# A minibinder helix against the strands of CheW

A phenylalanine, with isoleucines nearby, forms a hydrophobic patch on the strands of the purine-binding chemotaxis protein CheW from Sporomusaceae. A 74-residue minibinder was modelled with its first helix lying across this patch. All structures and binding outcomes here were computed, and none was measured.

Target sequence: MVEGSLRSDTILSQIGSRSQAEKIVEIDEKMINFLVFQLGKYLFAFHGSQAREILPFTGITWIPGATALIPGVINVRGDVAAVLDLKQVLSISETGRGVTGGFFVMVREGDGRNGILVDNIVDVVDVPVSANVQLLPTMDERFRRFASSQFEYENKMVTVLDVVWIIEKVNS

Starting binder: SEEVRKRLLKYSVEQIHLENQILLAERRLDGGDEGARQEIADLKKRLIVVLRKARAAAAPADHPDYDRQIAAYQ

In silico complex, binder last:
Amino acid sequence: MVEGSLRSDTILSQIGSRSQAEKIVEIDEKMINFLVFQLGKYLFAFHGSQAREILPFTGITWIPGATALIPGVINVRGDVAAVLDLKQVLSISETGRGVTGGFFVMVREGDGRNGILVDNIVDVVDVPVSANVQLLPTMDERFRRFASSQFEYENKMVTVLDVVWIIEKVNS
Amino acid sequence: SEEVRKRLLKYSVEQIHLENQILLAERRLDGGDEGARQEIADLKKRLIVVLRKARAAAAPADHPDYDRQIAAYQ
């Protein structure tokens, strides 16, 4: 009975599909890890996977060819890294970095020789994908070029930046 | 090891916050707030705990850097 065999196979297939669907439903909360930091009065984030380490500000060594966007280099345990001044990239004119003088976020991607100067380190958070929304029409135009998404952190908007893209554009 | 990466990044942010609190407490001590002396000692103990946790999660190649940092607060 070929037809009876096909119906039996169909039922078994449906049972397997239900079990797989139940597993999908149980683990459908996907999270994105972000490093949240401050530039002036604004909150930004990088994907946590793009941050190798965070170093306190120690001064920047000027080099020939330095620009406002790339003011110089730093020495990290014998390795030289170019410094990218993210405030200059984003045209943020506020100068305060508090008592610390700022921080370098060392980027994991690329040749690994880039440090991003930021004002303050705020938090490391896991954000549900559903809470990581498209850019609002009212966001600051200076940031839109480099922003990929936004989310809310403690009742403030955080702008997610594509740090690898920024480094590529500044160094090109 | 995404969980190890996230844990190490979280510990580094905890270290930063404790170091900032120590710096602010040191300024108060310099300004005559003698109560800040005990606060600094307590913050340093907490910071050593965070550094030891980070060291335990980190690759062996990174242990000397953590050991130097811990020694600086003892």

Each variant was made from the running best and compared with it.

## The middle of the helix and its flanks

The first variant was K6→T + S12→I + I16→K. Binder K6 had contacted target N33 and formed a salt bridge with D126, S12 had grazed target I54, and I16 had rested against target I54, F103 and I121. Predicted binding was far weaker, and the binder could not be placed reliably. Putting a charge in the hydrophobic patch and removing the salt bridge were both plausible causes, but neither was isolated.

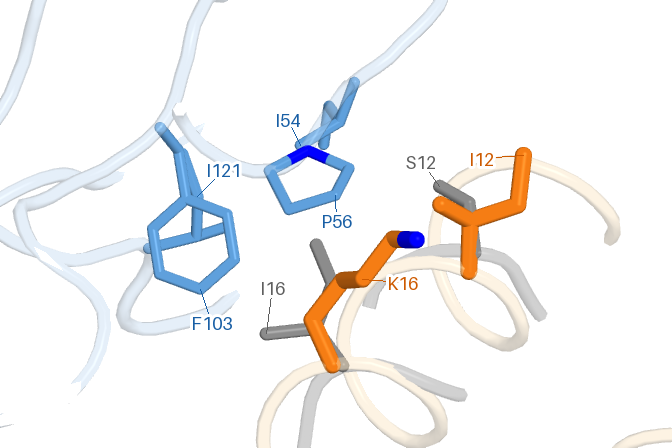
I16→K and S12→I near target I54, P56, F103 and I121, with old side chains in gray, new ones in orange and target residues in blue. Only one of the repeated predictions is pictured each time, with dashes for its possible hydrogen bonds; some don't hold up in repeat predictions, and the text doesn't count them.

In H17→F + L23→Y + D65→L, the histidine had hydrogen-bonded to the backbone of target V122, the leucine had touched target V99, and the aspartate, on helix 3, had no stable partner. The combination was predicted to impair binding greatly. Binder F17 only brushed target I121 and V122, while Y23 kept the V99 contact and binder R27 lost it. The missing hydrogen bond may have contributed.

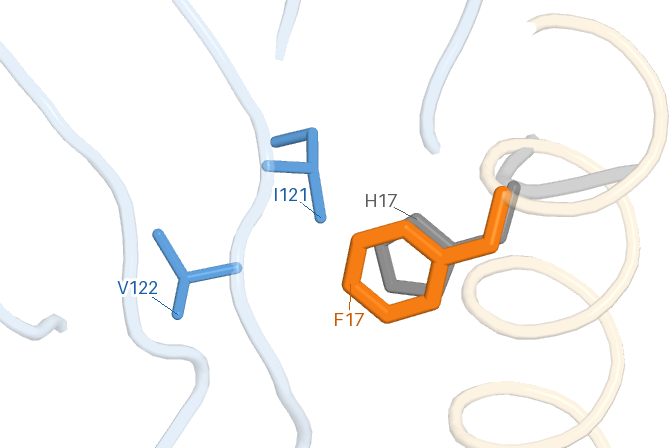
H17→F beside target I121 and V122.

N20→Q lengthened a side chain that had scarcely reached target T100, F103 and N120. It was predicted to improve binding and became the running best. The glutamine lay against F103 and hydrogen-bonded to target N120, although binder R27 loosened from target V99. The extra methylene probably brought the amide within reach.

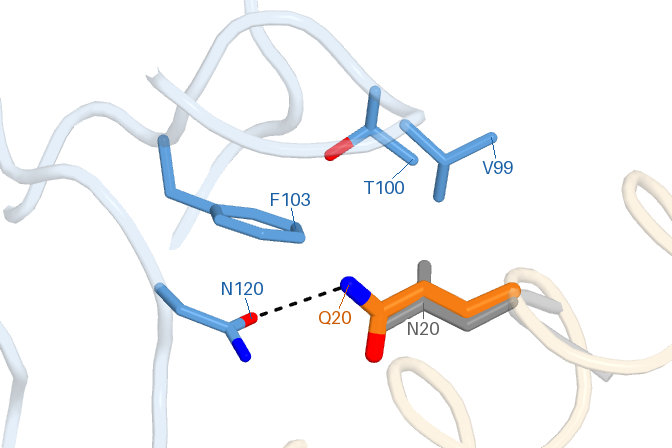
N20→Q among target V99, T100, F103 and N120.

## The N-terminal turn

R5→S removed an arginine that had hydrogen-bonded to target N33 and the G48 backbone while lying against G48 and S49. The mutation was predicted to be neutral and was not kept. The serine hydrogen-bonded to target R108, and binder L9 and S12 gained contacts while Q20 lost its own. These changes may have cancelled out.

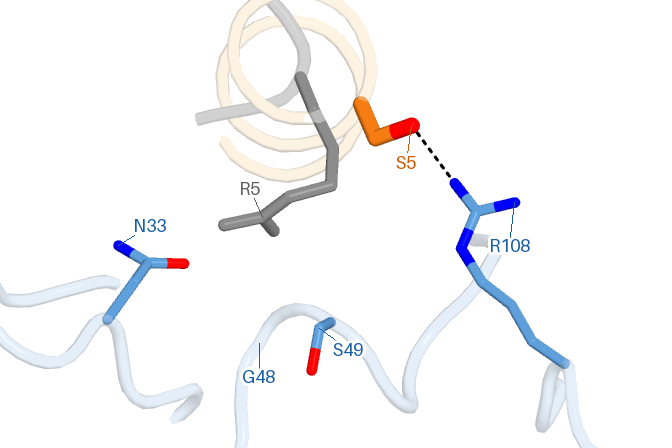
R5→S with target N33, G48, S49 and R108.

R5→M replaced the same arginine and its hydrogen bonds with a nonpolar chain. This variant was expected to be a weaker binder. Methionine only skimmed target R108. Taken with the serine result, this suggested that hydrogen bonding mattered more than length at position 5.

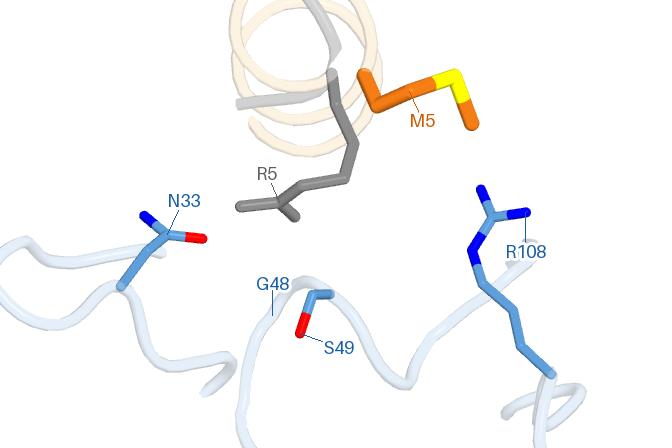
R5→M with target N33, G48, S49 and R108.

## Along the target's I121–D126 stretch and N33

V13→T + L23→M + R27→E altered a valine seated on target I121 and V124, a leucine on target V99, and an arginine just reaching V99. Predicted binding fell sharply. Binder T13 contacted target I121 and D123, M23 stayed on V99, and E27 had no lasting contact. A hydroxyl among hydrophobic residues may have accounted for part of the loss.

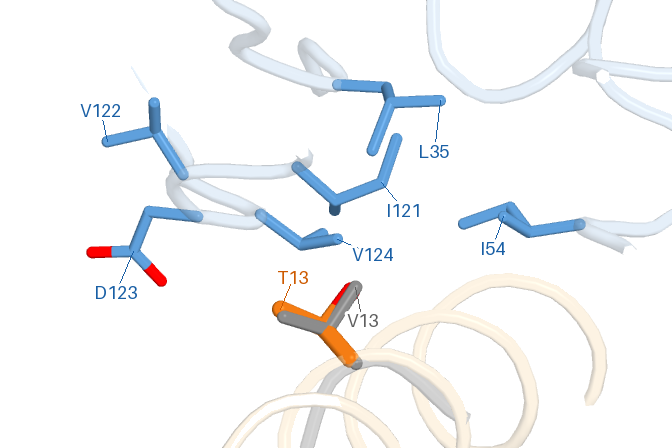
V13→T near target L35, I54 and I121 through V124.

E2→I changed a glutamate that had lightly touched target N33. It was predicted to be deleterious. The isoleucine found no partner, and binder Q20 slipped off target F103. That slip also occurred with the neutral R5→S, so the contacts did not explain the result.

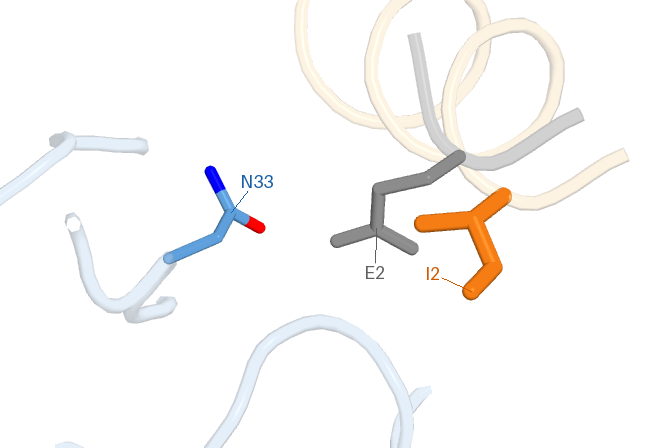
E2→I beside target N33.

V13→T then appeared alone, again replacing the valine against target I121 and V124. It was expected to reduce affinity, though less than the triple mutation had. Threonine again traded V124 for target D123. Since the two side chains are similar in shape, polarity was the likely cost.

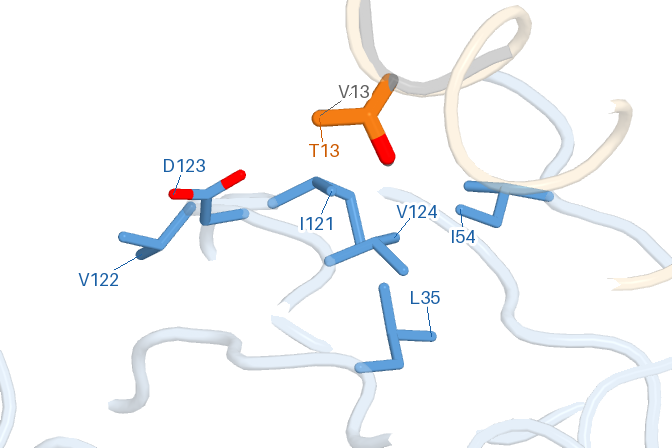
V13→T with target L35, I54, I121, D123 and V124.

L9→K put a charge where leucine had nestled against target G48 and V124. The variant was expected to be a much weaker binder. No dependable model of the complex emerged, probably because lysine is costly to bury without a compensating partner.

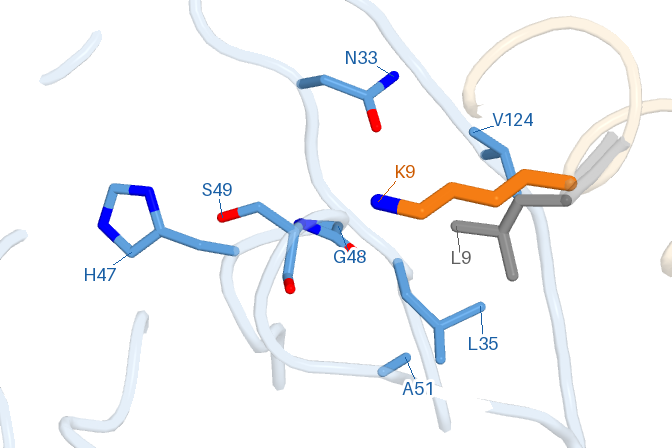
L9→K, laid onto the earlier design's pose, near target L35, G48, A51 and V124.

## The I54–F103 patch and the V99 loop

In K10→L + I16→R + L24→Q, the lysine had formed a salt bridge with target D123, the isoleucine had covered target I54 and F103, and the leucine had met target V99. Predicted binding was weaker. Binder R16 hydrogen-bonded to the I54 backbone and lay along target I54, P56 and F103, but L10 only grazed target V124 and Q24 made no stable contact. The lost interactions, or a charge on the patch, may have outweighed those gains.

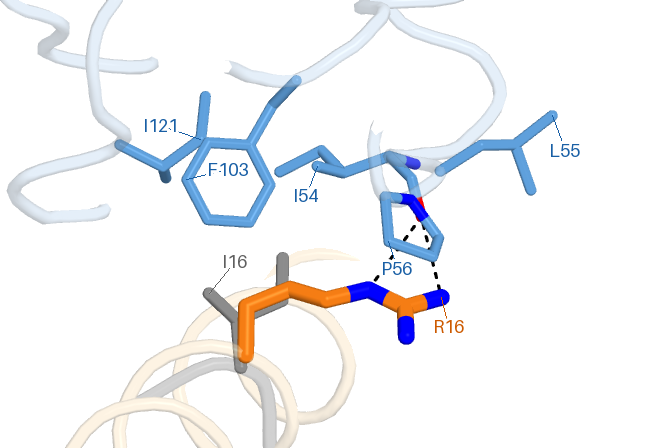
I16→R with target I54, L55, P56, F103 and I121.

S12→L enlarged a serine at the fringe of target I54. The mutation was predicted to impair binding. Leucine did settle against I54, and nothing was lost elsewhere, so the contacts offered no explanation. A small or polar residue may simply have suited this position better.

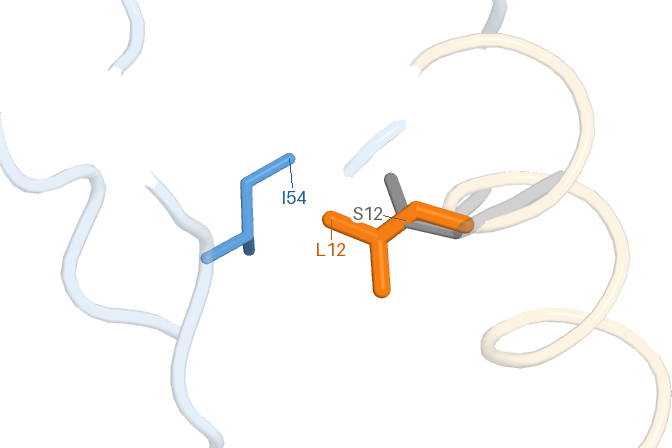
S12→L beside target I54.

L9→W + Q20→Y + L23→M changed the leucine on target G48 and V124, the glutamine on target F103 and N120, and the leucine on target V99. Together they were expected to reduce affinity severely. The binder's placement became uncertain. Crowding by the aromatic rings was a possible cause, though no single mutation could be blamed.

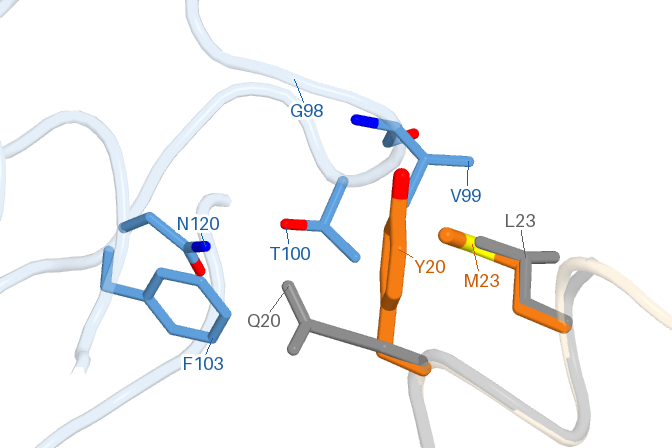
Q20→Y and L23→M, laid onto the earlier design's pose, near target V99, T100, F103 and N120.

R27→I replaced an arginine in marginal contact with target V99. Predicted binding was essentially unchanged, and the running best stood. Isoleucine touched V99 just as lightly, suggesting that this position lay at the rim of the interface.

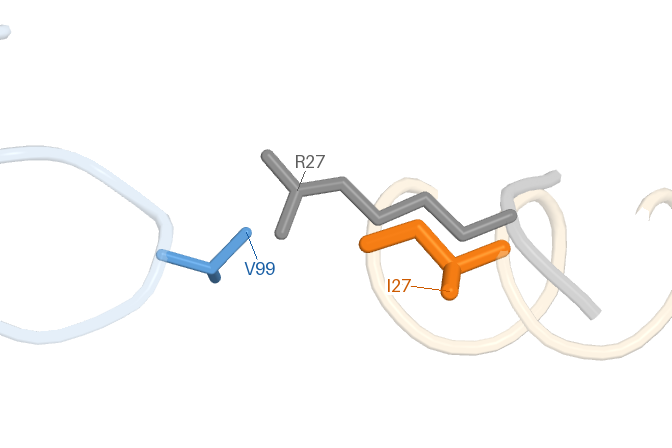
R27→I beside target V99.

## The helix face over V124, I121 and I54

L9→M exchanged the leucine on target G48 and V124 for a more flexible chain. It was predicted to be neutral and was not carried forward. Methionine contacted target A51, I54 and V124. Unlike lysine or tryptophan, it is both nonpolar and close to leucine in size, which probably explained the tolerance.

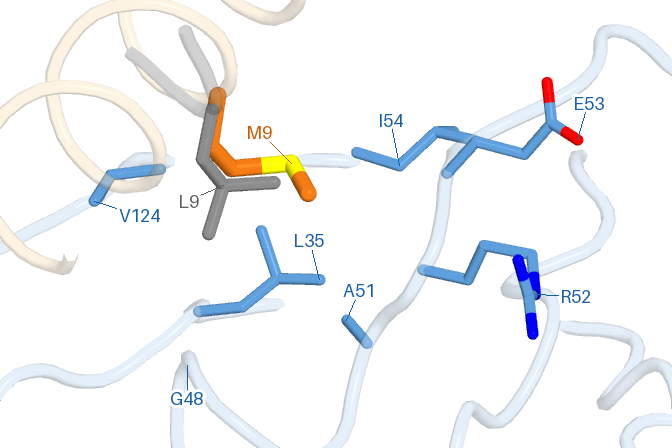
L9→M among target G48, A51, I54 and V124.

H17→M removed a histidine that, in the running best, had hydrogen-bonded to the backbone of target I121. A weaker binder was expected. Methionine made no persistent contact, binder Q20 lost its bond to target N120, and binder L23 left target V99. As with phenylalanine earlier, a nonpolar side chain apparently could not replace the histidine's hold on the backbone.

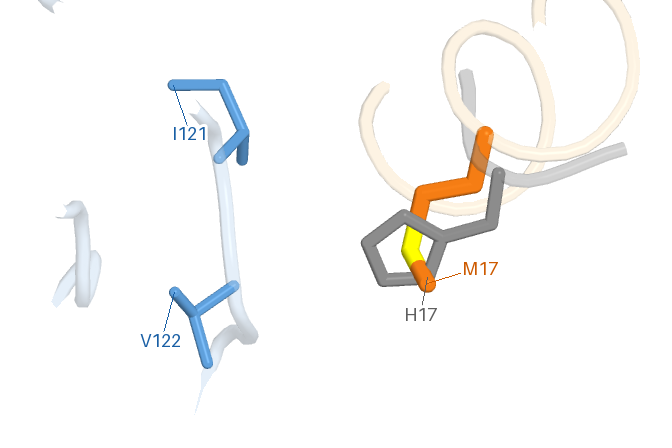
H17→M beside target I121 and V122.

In I16→G + E26→Q + R27→A, the isoleucine had pressed on target I54 and F103, the glutamate had no regular partner, and the arginine had brushed target V99. Predicted binding was far stronger, and this became the running best. Binder G16 only skimmed target I54, P56 and F103, while Q26 and A27 made no stable contacts.

Elsewhere, binder S12 gained contact with target E53 and a hydrogen bond to the I54 backbone, and binder K10 exchanged its salt bridge to target D123 for packing against V124. Binder V13 lost target V124, and Q20 lost its bond to target N120. Although glycine usually destabilizes helices, removing the side chain may have let this one settle differently on the strands. None of the three mutations was tested alone, so the credit could not be divided.

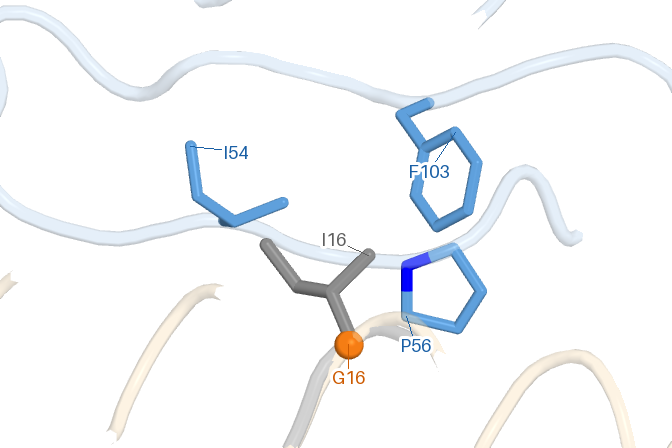
I16→G, with the old binder laid onto the new pose, near target I54, P56 and F103.

## The whole interface

The best design carried I16→G + N20→Q + E26→Q + R27→A. Its interface was modelled with confidence, and its predicted binding was far stronger than that of the starting design.

Final binder: SEEVRKRLLKYSVEQGHLEQQILLAQARLDGGDEGARQEIADLKKRLIVVLRKARAAAAPADHPDYDRQIAAYQ

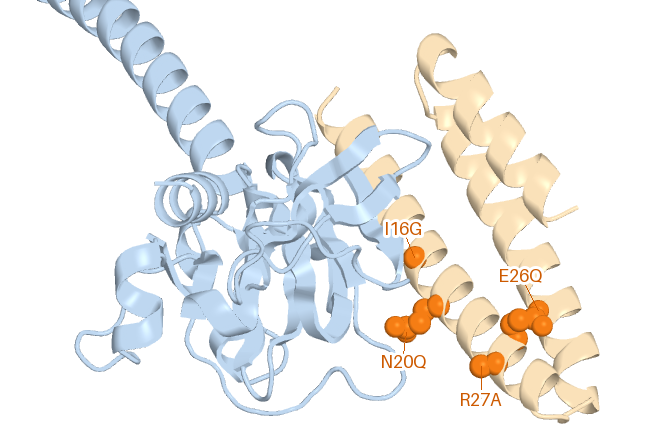
The final complex, with the target in pale blue, the binder in pale orange and the side chains that differ from the start as orange spheres.

The predictions favored a helix with medium-sized nonpolar residues at binder positions 9 and 13: leucine or methionine by target A51 and V124, and valine on target I121. Around these they favored hydrogen-bonding side chains. Arginine or serine served at position 5, while S12, H17 and Q20 reached the target backbone at I54, I121 and G102, respectively, with Q20 also lying against target T100 and F103. Binder K6 retained its salt bridge to target D126, though it was never changed alone. Glycine at 16 was favored in combination with Q26 and A27.

The predictions disfavored lysine at 9, threonine at 13, and the nonpolar replacements tried at 2, 5, 12 and 17. Positive charge at 16 and large aromatics at 9, 20 and 23 also looked worth avoiding, although that evidence came only from combined mutations.